Interviewer: The target is an Acinetobacter Knr4/Smi1-like domain-containing protein: MTLLKTHIEFRSDNFPPTSEEKEEWDRQIWGHTLAKYLSEELPKYGLNVSDFINEDWGYLIPLADEKFKGIWVGCNHYQEYENGFWVFIDPCRPIIKKGFFKKIDISEQLTFVADILNEILTSNPEIYAQHWWDEKDMKLIGE

The starting antibody Fv, numbered sequentially along each chain (H: heavy, L: light; target residues unprefixed), is: VH: EVQLQESGTELVKPGASVKISCKASGYTFELYRMHWVKQRPEQGLEWIGYIIPLTSAVKYNEKFKVKATLTADQSSSTAYMQLNSLTSEDSAVYFCKRNPRVDEGKDYWGQGTTLTVSS VL: DIELTQSPSSLSASLGGKVTITCKASQDIRGQVGWYQHKPGKGPRLLIHYTGELNPGIPSRFRGSGSGRDYSFSISNLEGGDIATYYCLQQLRPETFGGGTKLEIK

Predicted structure:
Amino acid sequence: MTLLKTHIEFRSDNFPPTSEEKEEWDRQIWGHTLAKYLSEELPKYGLNVSDFINEDWGYLIPLADEKFKGIWVGCNHYQEYENGFWVFIDPCRPIIKKGFFKKIDISEQLTFVADILNEILTSNPEIYAQHWWDEKDMKLIGE
Amino acid sequence: EVQLQESGTELVKPGASVKISCKASGYTFELYRMHWVKQRPEQGLEWIGYIIPLTSAVKYNEKFKVKATLTADQSSSTAYMQLNSLTSEDSAVYFCKRNPRVDEGKDYWGQGTTLTVSS
Amino acid sequence: DIELTQSPSSLSASLGGKVTITCKASQDIRGQVGWYQHKPGKGPRLLIHYTGELNPGIPSRFRGSGSGRDYSFSISNLEGGDIATYYCLQQLRPETFGGGTKLEIK
């Protein structure tokens, strides 16, 4: 089974930590400014979002439309670079279970979200060094 | 198999409008952006814009923002481009195309619609 | 608006030869360039994306390279089937094509 590319890394100076992120935490996990940016950009392409959520690993942006139920966009700072960031799509697997005997292929929904994220990130001249990874390659990098 | 079938050749008078269609099959139409491209022999290829059929969100090349209007009908899996106030400069072949996604390297093109604007 | 200046506008070359086409952008396009082949009577075909990434089924005699504002595309071991017009395309924002290069094979 071919894994989908659901994780993108990039660099940008436009998403610094907020004052709260600097004051409250070690500056290793941030991404509020990026989450806000994505939350404002996604609706311009018709992907509606609710408010984004602070998690212990970063920020979670749930997609609000019924066709994308259960699909989320996540983001955080990537520690290898001062201005490095991750954005990813959950779930990263295209086949999900619906009940005991039914599987649903959401690969087209996942690649649609990836296509829109790619458009947002590549059309911003202050974002550079974009690279897409699948989940397996991401795990190899972290190890 | 992904297929994009465009409407047939059009001969129209200056000042009129025309609506070119692109019927898609072999994939879930609303989940893929549809692009439009103008081709003239001496001027090459020009990108007109795209539409996201699921949401009707559009993006235009500024050169075509007044000239072209992109729409889509999910129930018929058909994208449309309307061209207004036609002049001889609008005589061209018009392609619809589906761009590659992150996980694929292949695009898909319609066969082209030849528009001739003649008085 | 990002402009692409493609050179030359036409080429004539021999079977088995090599040609090189250049594409200069009005600003840094960060490797976001593709190359299209367009034959008369057929739809355009994307050969290369992201500067040098060959699309599926495209033979390795097609090559792309470059960075910043300056990009090139070459075809080695020219075949009669390579008679076409070739375009560069920038994909940074919004999409724009170069003016094209008409290739003839003697």

Designer: The structures and binding effects, however plausible, are predictions rather than measurements.

Interviewer: In the first trial, which way does affinity move with H:L31F, H:T55S and L:Q32R?

Designer: Downward, by prediction. H:F31 in CDR-H1 adds K67 and F68 to leucine's contacts with E108, Q109 and F112, and L:R32 hydrogen-bonds to Q130. Those gains may be outweighed by lost contacts with G46, Y45, D115 and K5.

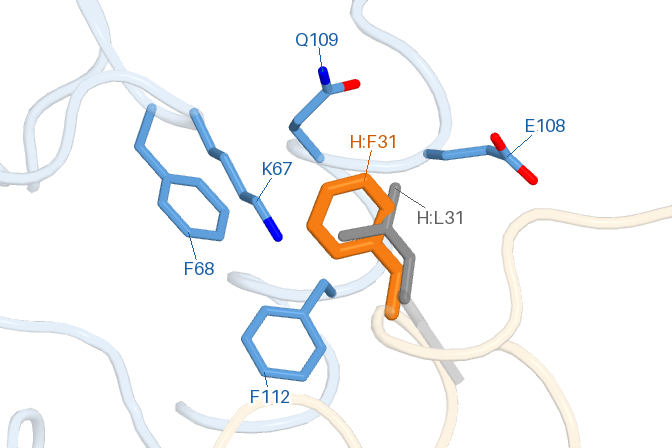
H:L31F beside K67, F68 and F112, with the old side chain gray, the new orange and target residues blue. Throughout, dashed lines are the polar contacts of just the one model drawn; the text goes by what most predictions agree on, which may be fewer bonds.

Interviewer: How would you describe the impact of H:L31Q, H:K59Q and L:R30W?

Designer: Strongly negative, most likely. Neutral H:Q59 loses the salt bridge to E119, and H:Q31 keeps only F112. L:W30 packs against R11, Y128 and A129, but loses arginine's backbone hydrogen bonds, and the antibody shifts.

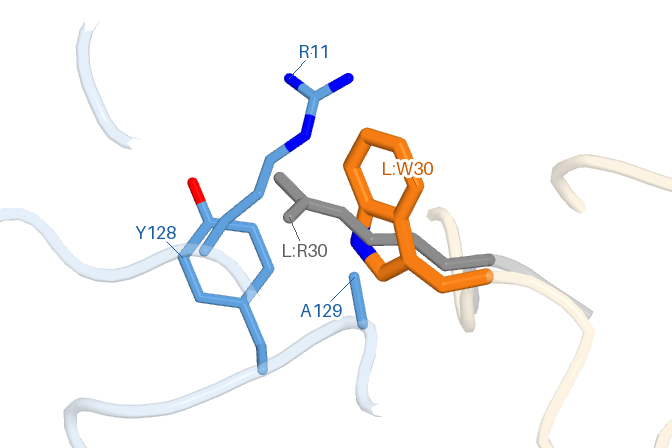
L:R30W near R11, Y128 and A129, with the old binder overlaid on the new pose.

Interviewer: Should I expect H:L31G, H:Y32D and H:V102A to boost binding?

Designer: No, a steep decline is predicted, with no reliable placement. Smaller side chains probably sacrifice packing, including that of H:V102 in CDR-H3 against A114 and W132. Aspartate also brings negative charge where tyrosine hydrogen-bonded to E108.

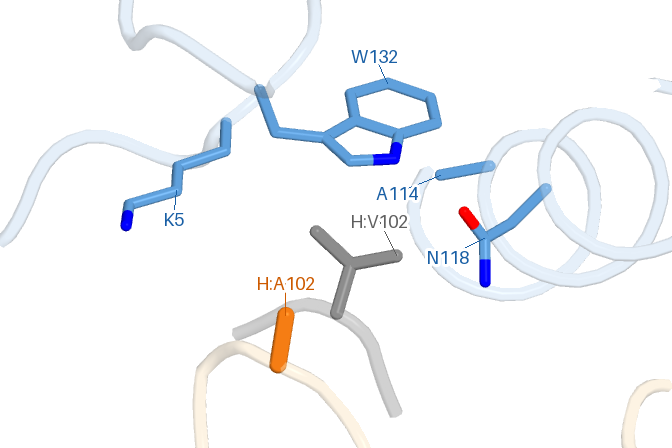
H:V102A near K5, A114, N118 and W132, overlaid on the earlier pose.

Interviewer: Does binding get worse or better with H:L54K, H:A57P and L:R30L?

Designer: Worse, most likely. In CDR-H2, H:L54 rests against K67, F68 and F112; lysine abandons that largely hydrophobic patch for the K44 backbone. H:P57 loses Y45, L:L30 keeps only packing against Y128, and the pose shifts.

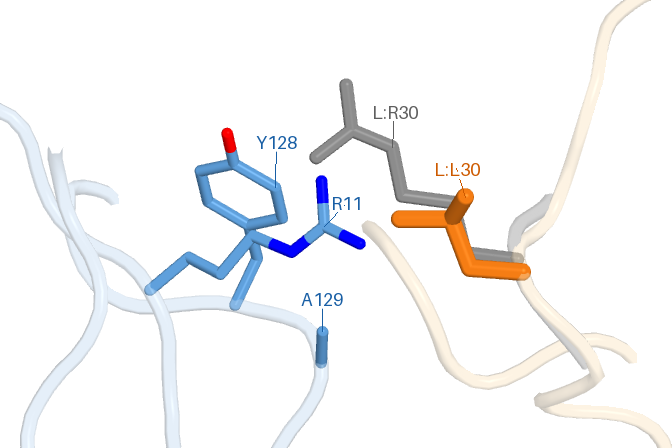
L:R30L near R11, Y128 and A129, with the old binder overlaid on the new pose.

Interviewer: Claim: H:Y27V, H:L31E and H:Y50D improve on the best design so far. Agree?

Designer: Disagree; predicted binding is far worse, and the pose is uncertain. H:Y27 only grazes the target, but the other substitutions would put carboxylates near E108 and E119, plausibly causing repulsion.

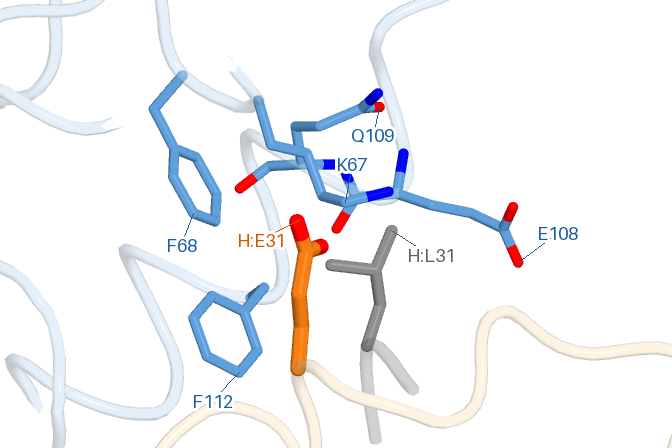
H:L31E near E108, Q109 and F112, overlaid on the earlier pose.

Interviewer: Describe how the variant with H:Y27V, H:T28N and H:D103I binds.

Designer: More weakly, in the model, and in a different pose. H:N28 hydrogen-bonds to H7 and D90 instead of E108, while H:I103 leaves L4 and K5 for L60, P62 and W72. The original polar contacts may help fix the antibody's position.

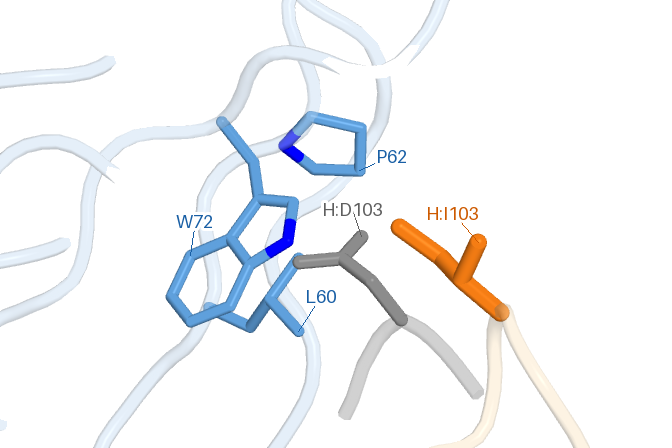
H:D103I near L60, P62 and W72, with the old binder overlaid on the new pose.

Interviewer: Where does affinity go with H:E30A, H:R33K and H:R101P?

Designer: Sharply downward, by prediction. Alanine loses the K67 salt bridge, and lysine pairs with E119 but no longer D115. Proline still touches T111 but cannot donate arginine's hydrogen bonds. Any of these losses could contribute.

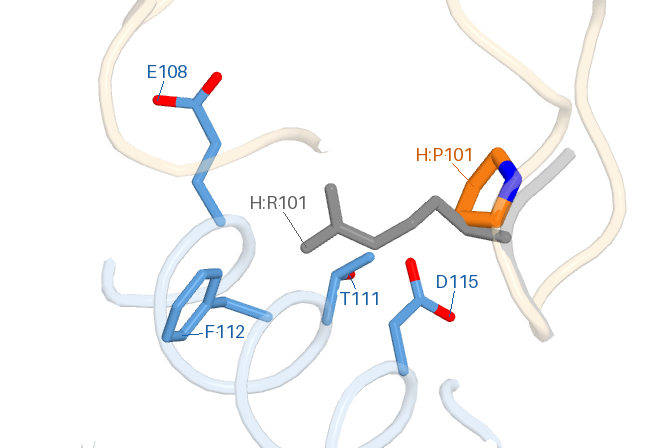
H:R101P beside E108, T111, F112 and D115.

Interviewer: What is the impact of H:L31D, H:Y32W and H:Y50L?

Designer: Very negative, most likely, with no dependable pose. Aspartate would face acidic E108, and replacing the tyrosines removes hydroxyls suited to bonding with E108 and E119.

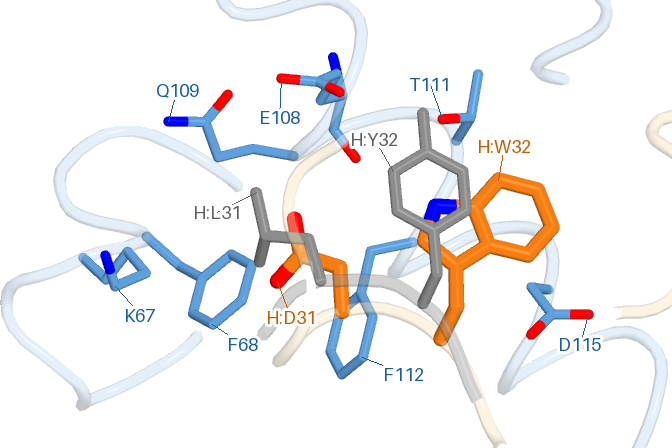
H:L31D and H:Y32W near E108, F112 and D115, overlaid on the earlier pose.

Interviewer: Should I expect a boost from H:I52F, H:T55I and H:D103Y?

Designer: No, expect a large decline; the model cannot settle on a complex. Rings may crowd the spaces by Y45 and F112, and by L4 and K5. H:I55 also lacks a hydroxyl to offer the Y45 backbone.

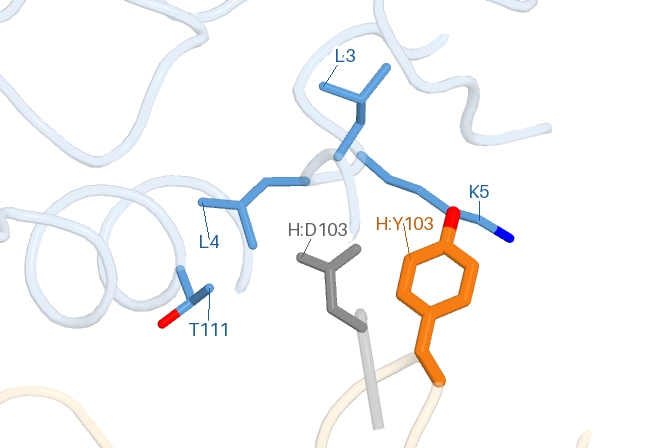
H:D103Y near L3, L4, K5 and T111, overlaid on the earlier pose.

Interviewer: Is binding worse or better with H:L31R, H:K59S and L:R93G?

Designer: Much worse, most likely, and the placement is unreliable. Arginine could suit E108, but sits near positive K67 too. Serine cannot form the E119 salt bridge, and glycine in CDR-L3 has no side chain to pack against S123.

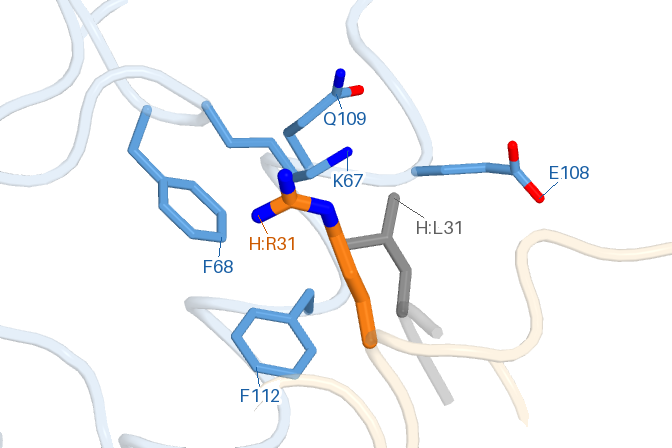
H:L31R near K67, E108 and F112, overlaid on the earlier pose.

Interviewer: Claim: H:L31I, H:T55V and L:R93P make a better binder. Agree?

Designer: Disagree; it is predicted to be far worse, without a trustworthy pose. Isoleucine branches closer to the backbone than leucine, valine drops threonine's hydroxyl, and proline constrains its loop. Which matters most is unclear.

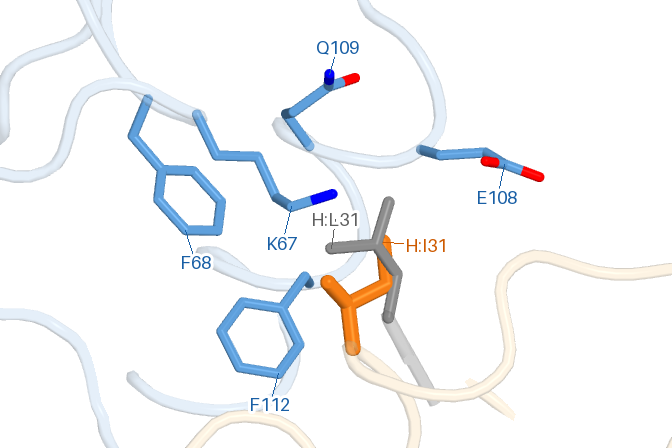
H:L31I beside K67, F68, E108, Q109 and F112.

Interviewer: Describe binding with H:L31F, H:T55S and H:R101T.

Designer: It is predicted to be tighter, making this the best design so far, and all three carry forward. H:F31 adds packing against F68, and H:S55 keeps the Y45 backbone hydrogen bond. H:T101 loses arginine's hydrogen bonds and only packs against T111, so the contacts don't fully explain the gain. The first trial shared H:L31F and H:T55S, suggesting that their accompanying substitution matters.

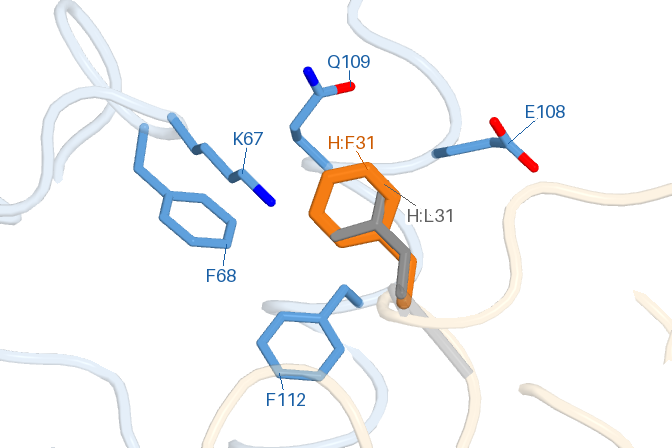
H:L31F beside K67, F68, E108, Q109 and F112.

Interviewer: Which way does affinity move with H:R33F, L:R30N and L:Q32R?

Designer: Upward, by prediction, so these join the best design so far. H:F33 trades salt bridges for packing along the helix at D115, I116 and E119. In CDR-L1, L:N30 leaves the P125 and I127 backbone to hydrogen-bond with Q130, while L:R32 now bonds to N118. Better packing and new polar partners may outweigh the lost charge pairing, though no single substitution can take the credit.

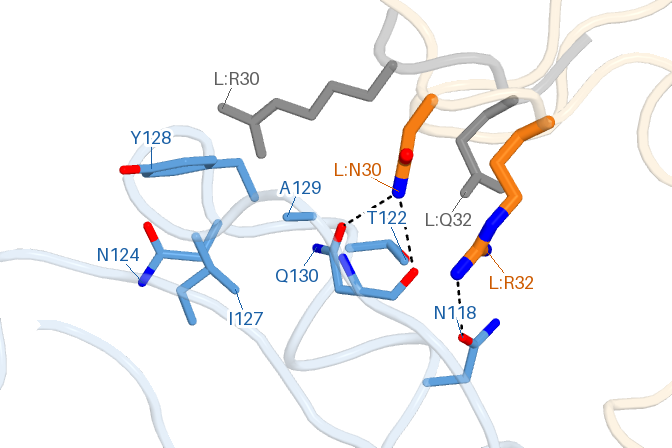
L:R30N and L:Q32R near N118, T122, Y128 and Q130.

Interviewer: How would you describe the impact of H:T28R, L:N30L and L:R93A?

Designer: Negative, most likely. H:R28 loses threonine's hydrogen bonds to E108 and approaches the like charge of K67. Nonpolar L:L30 gives up Q130, and L:A93 merely brushes S123, whereas arginine also reached P125 and the T122 backbone.

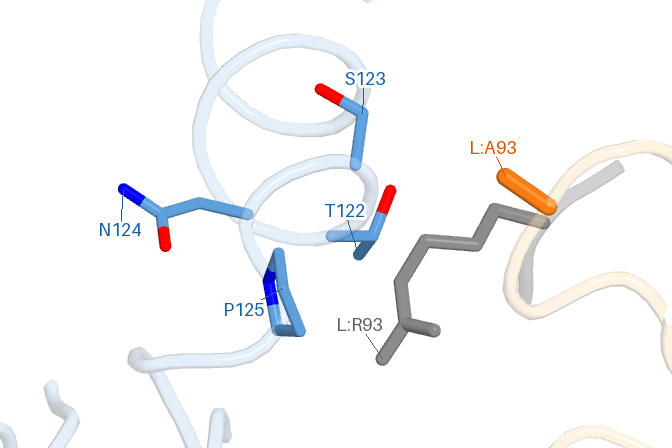
L:R93A beside T122, S123, N124 and P125.

Interviewer: Should I expect H:F31H, H:F33N and H:D103W to boost binding?

Designer: No, a large drop is predicted, with no convincing pose. More polar replacements probably weaken packing against F68, F112 and I116. Tryptophan may be too bulky where H:D103 hydrogen-bonds to T111 and the K5 backbone.

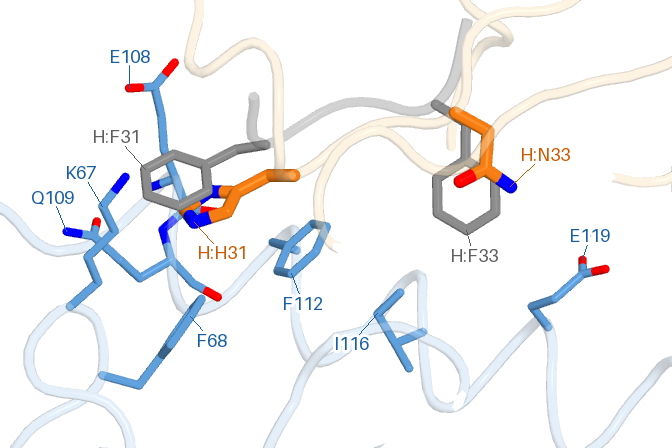
H:F31H and H:F33N near F68, F112, I116 and E119, overlaid on the earlier pose.

Interviewer: Does binding get worse or better with H:Y50I, H:S55G and L:L92F?

Designer: Worse, most likely. Removing the hydroxyls costs hydrogen bonds to E119 and Y45. L:F92 packs against P125 instead of T122, and L:R32 loses N118. New contacts from H:I52 and H:K59 apparently don't compensate.

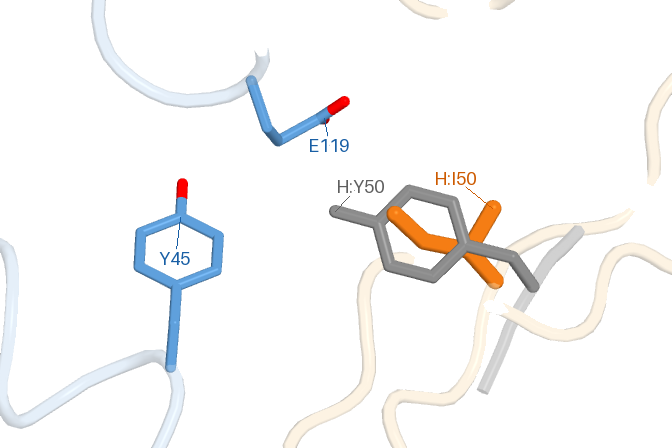
H:Y50I beside Y45 and E119.

Interviewer: Which design comes out best overall?

Designer: The one combining H:L31F, H:R33F, H:T55S, H:R101T, L:R30N and L:Q32R. It is predicted to bind far better than the start, with a confidently modelled interface: VH: EVQLQESGTELVKPGASVKISCKASGYTFEFYFMHWVKQRPEQGLEWIGYIIPLSSAVKYNEKFKVKATLTADQSSSTAYMQLNSLTSEDSAVYFCKRNPTVDEGKDYWGQGTTLTVSS VL: DIELTQSPSSLSASLGGKVTITCKASQDINGRVGWYQHKPGKGPRLLIHYTGELNPGIPSRFRGSGSGRDYSFSISNLEGGDIATYYCLQQLRPETFGGGTKLEIK

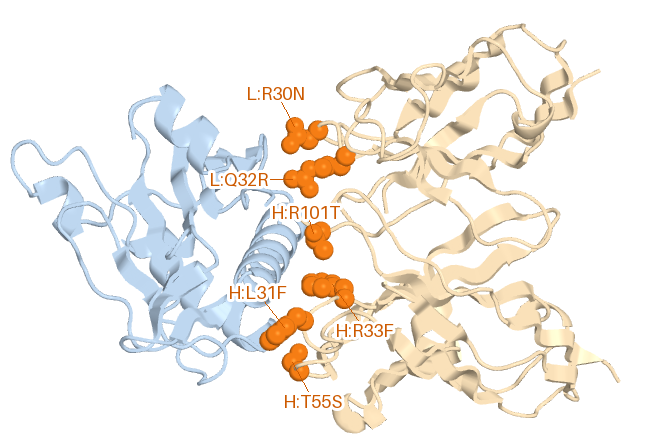
The final complex, with the target pale blue, the binder pale orange and changed side chains as orange spheres.

Interviewer: What does this target want from a binder?

Designer: The predictions favor hydrophobic packing ringed by polar partners, though substitutions always came in groups, so individual preferences are inferences. Phenylalanines at H:31 and H:33, with H:I52 and H:L54, cover F68, F112 and I116, while H:V102 fills the space by A114 and W132.

Around them, H:T28 and H:Y32 hydrogen-bond to E108, H:Y50 and H:K59 hold E119, and H:E30 pairs with K67. Small hydroxyl-bearing residues suit H:55 and H:101, and aspartate suits H:103. On the light chain, L:N30, L:R32 and L:R93 supply hydrogen bonds to Q130, N118 and T122.

The predictions argue against acids facing E108 or E119, small or polar residues at H:31, bulky rings at H:103, and losing the hydroxyl at H:50 or H:55.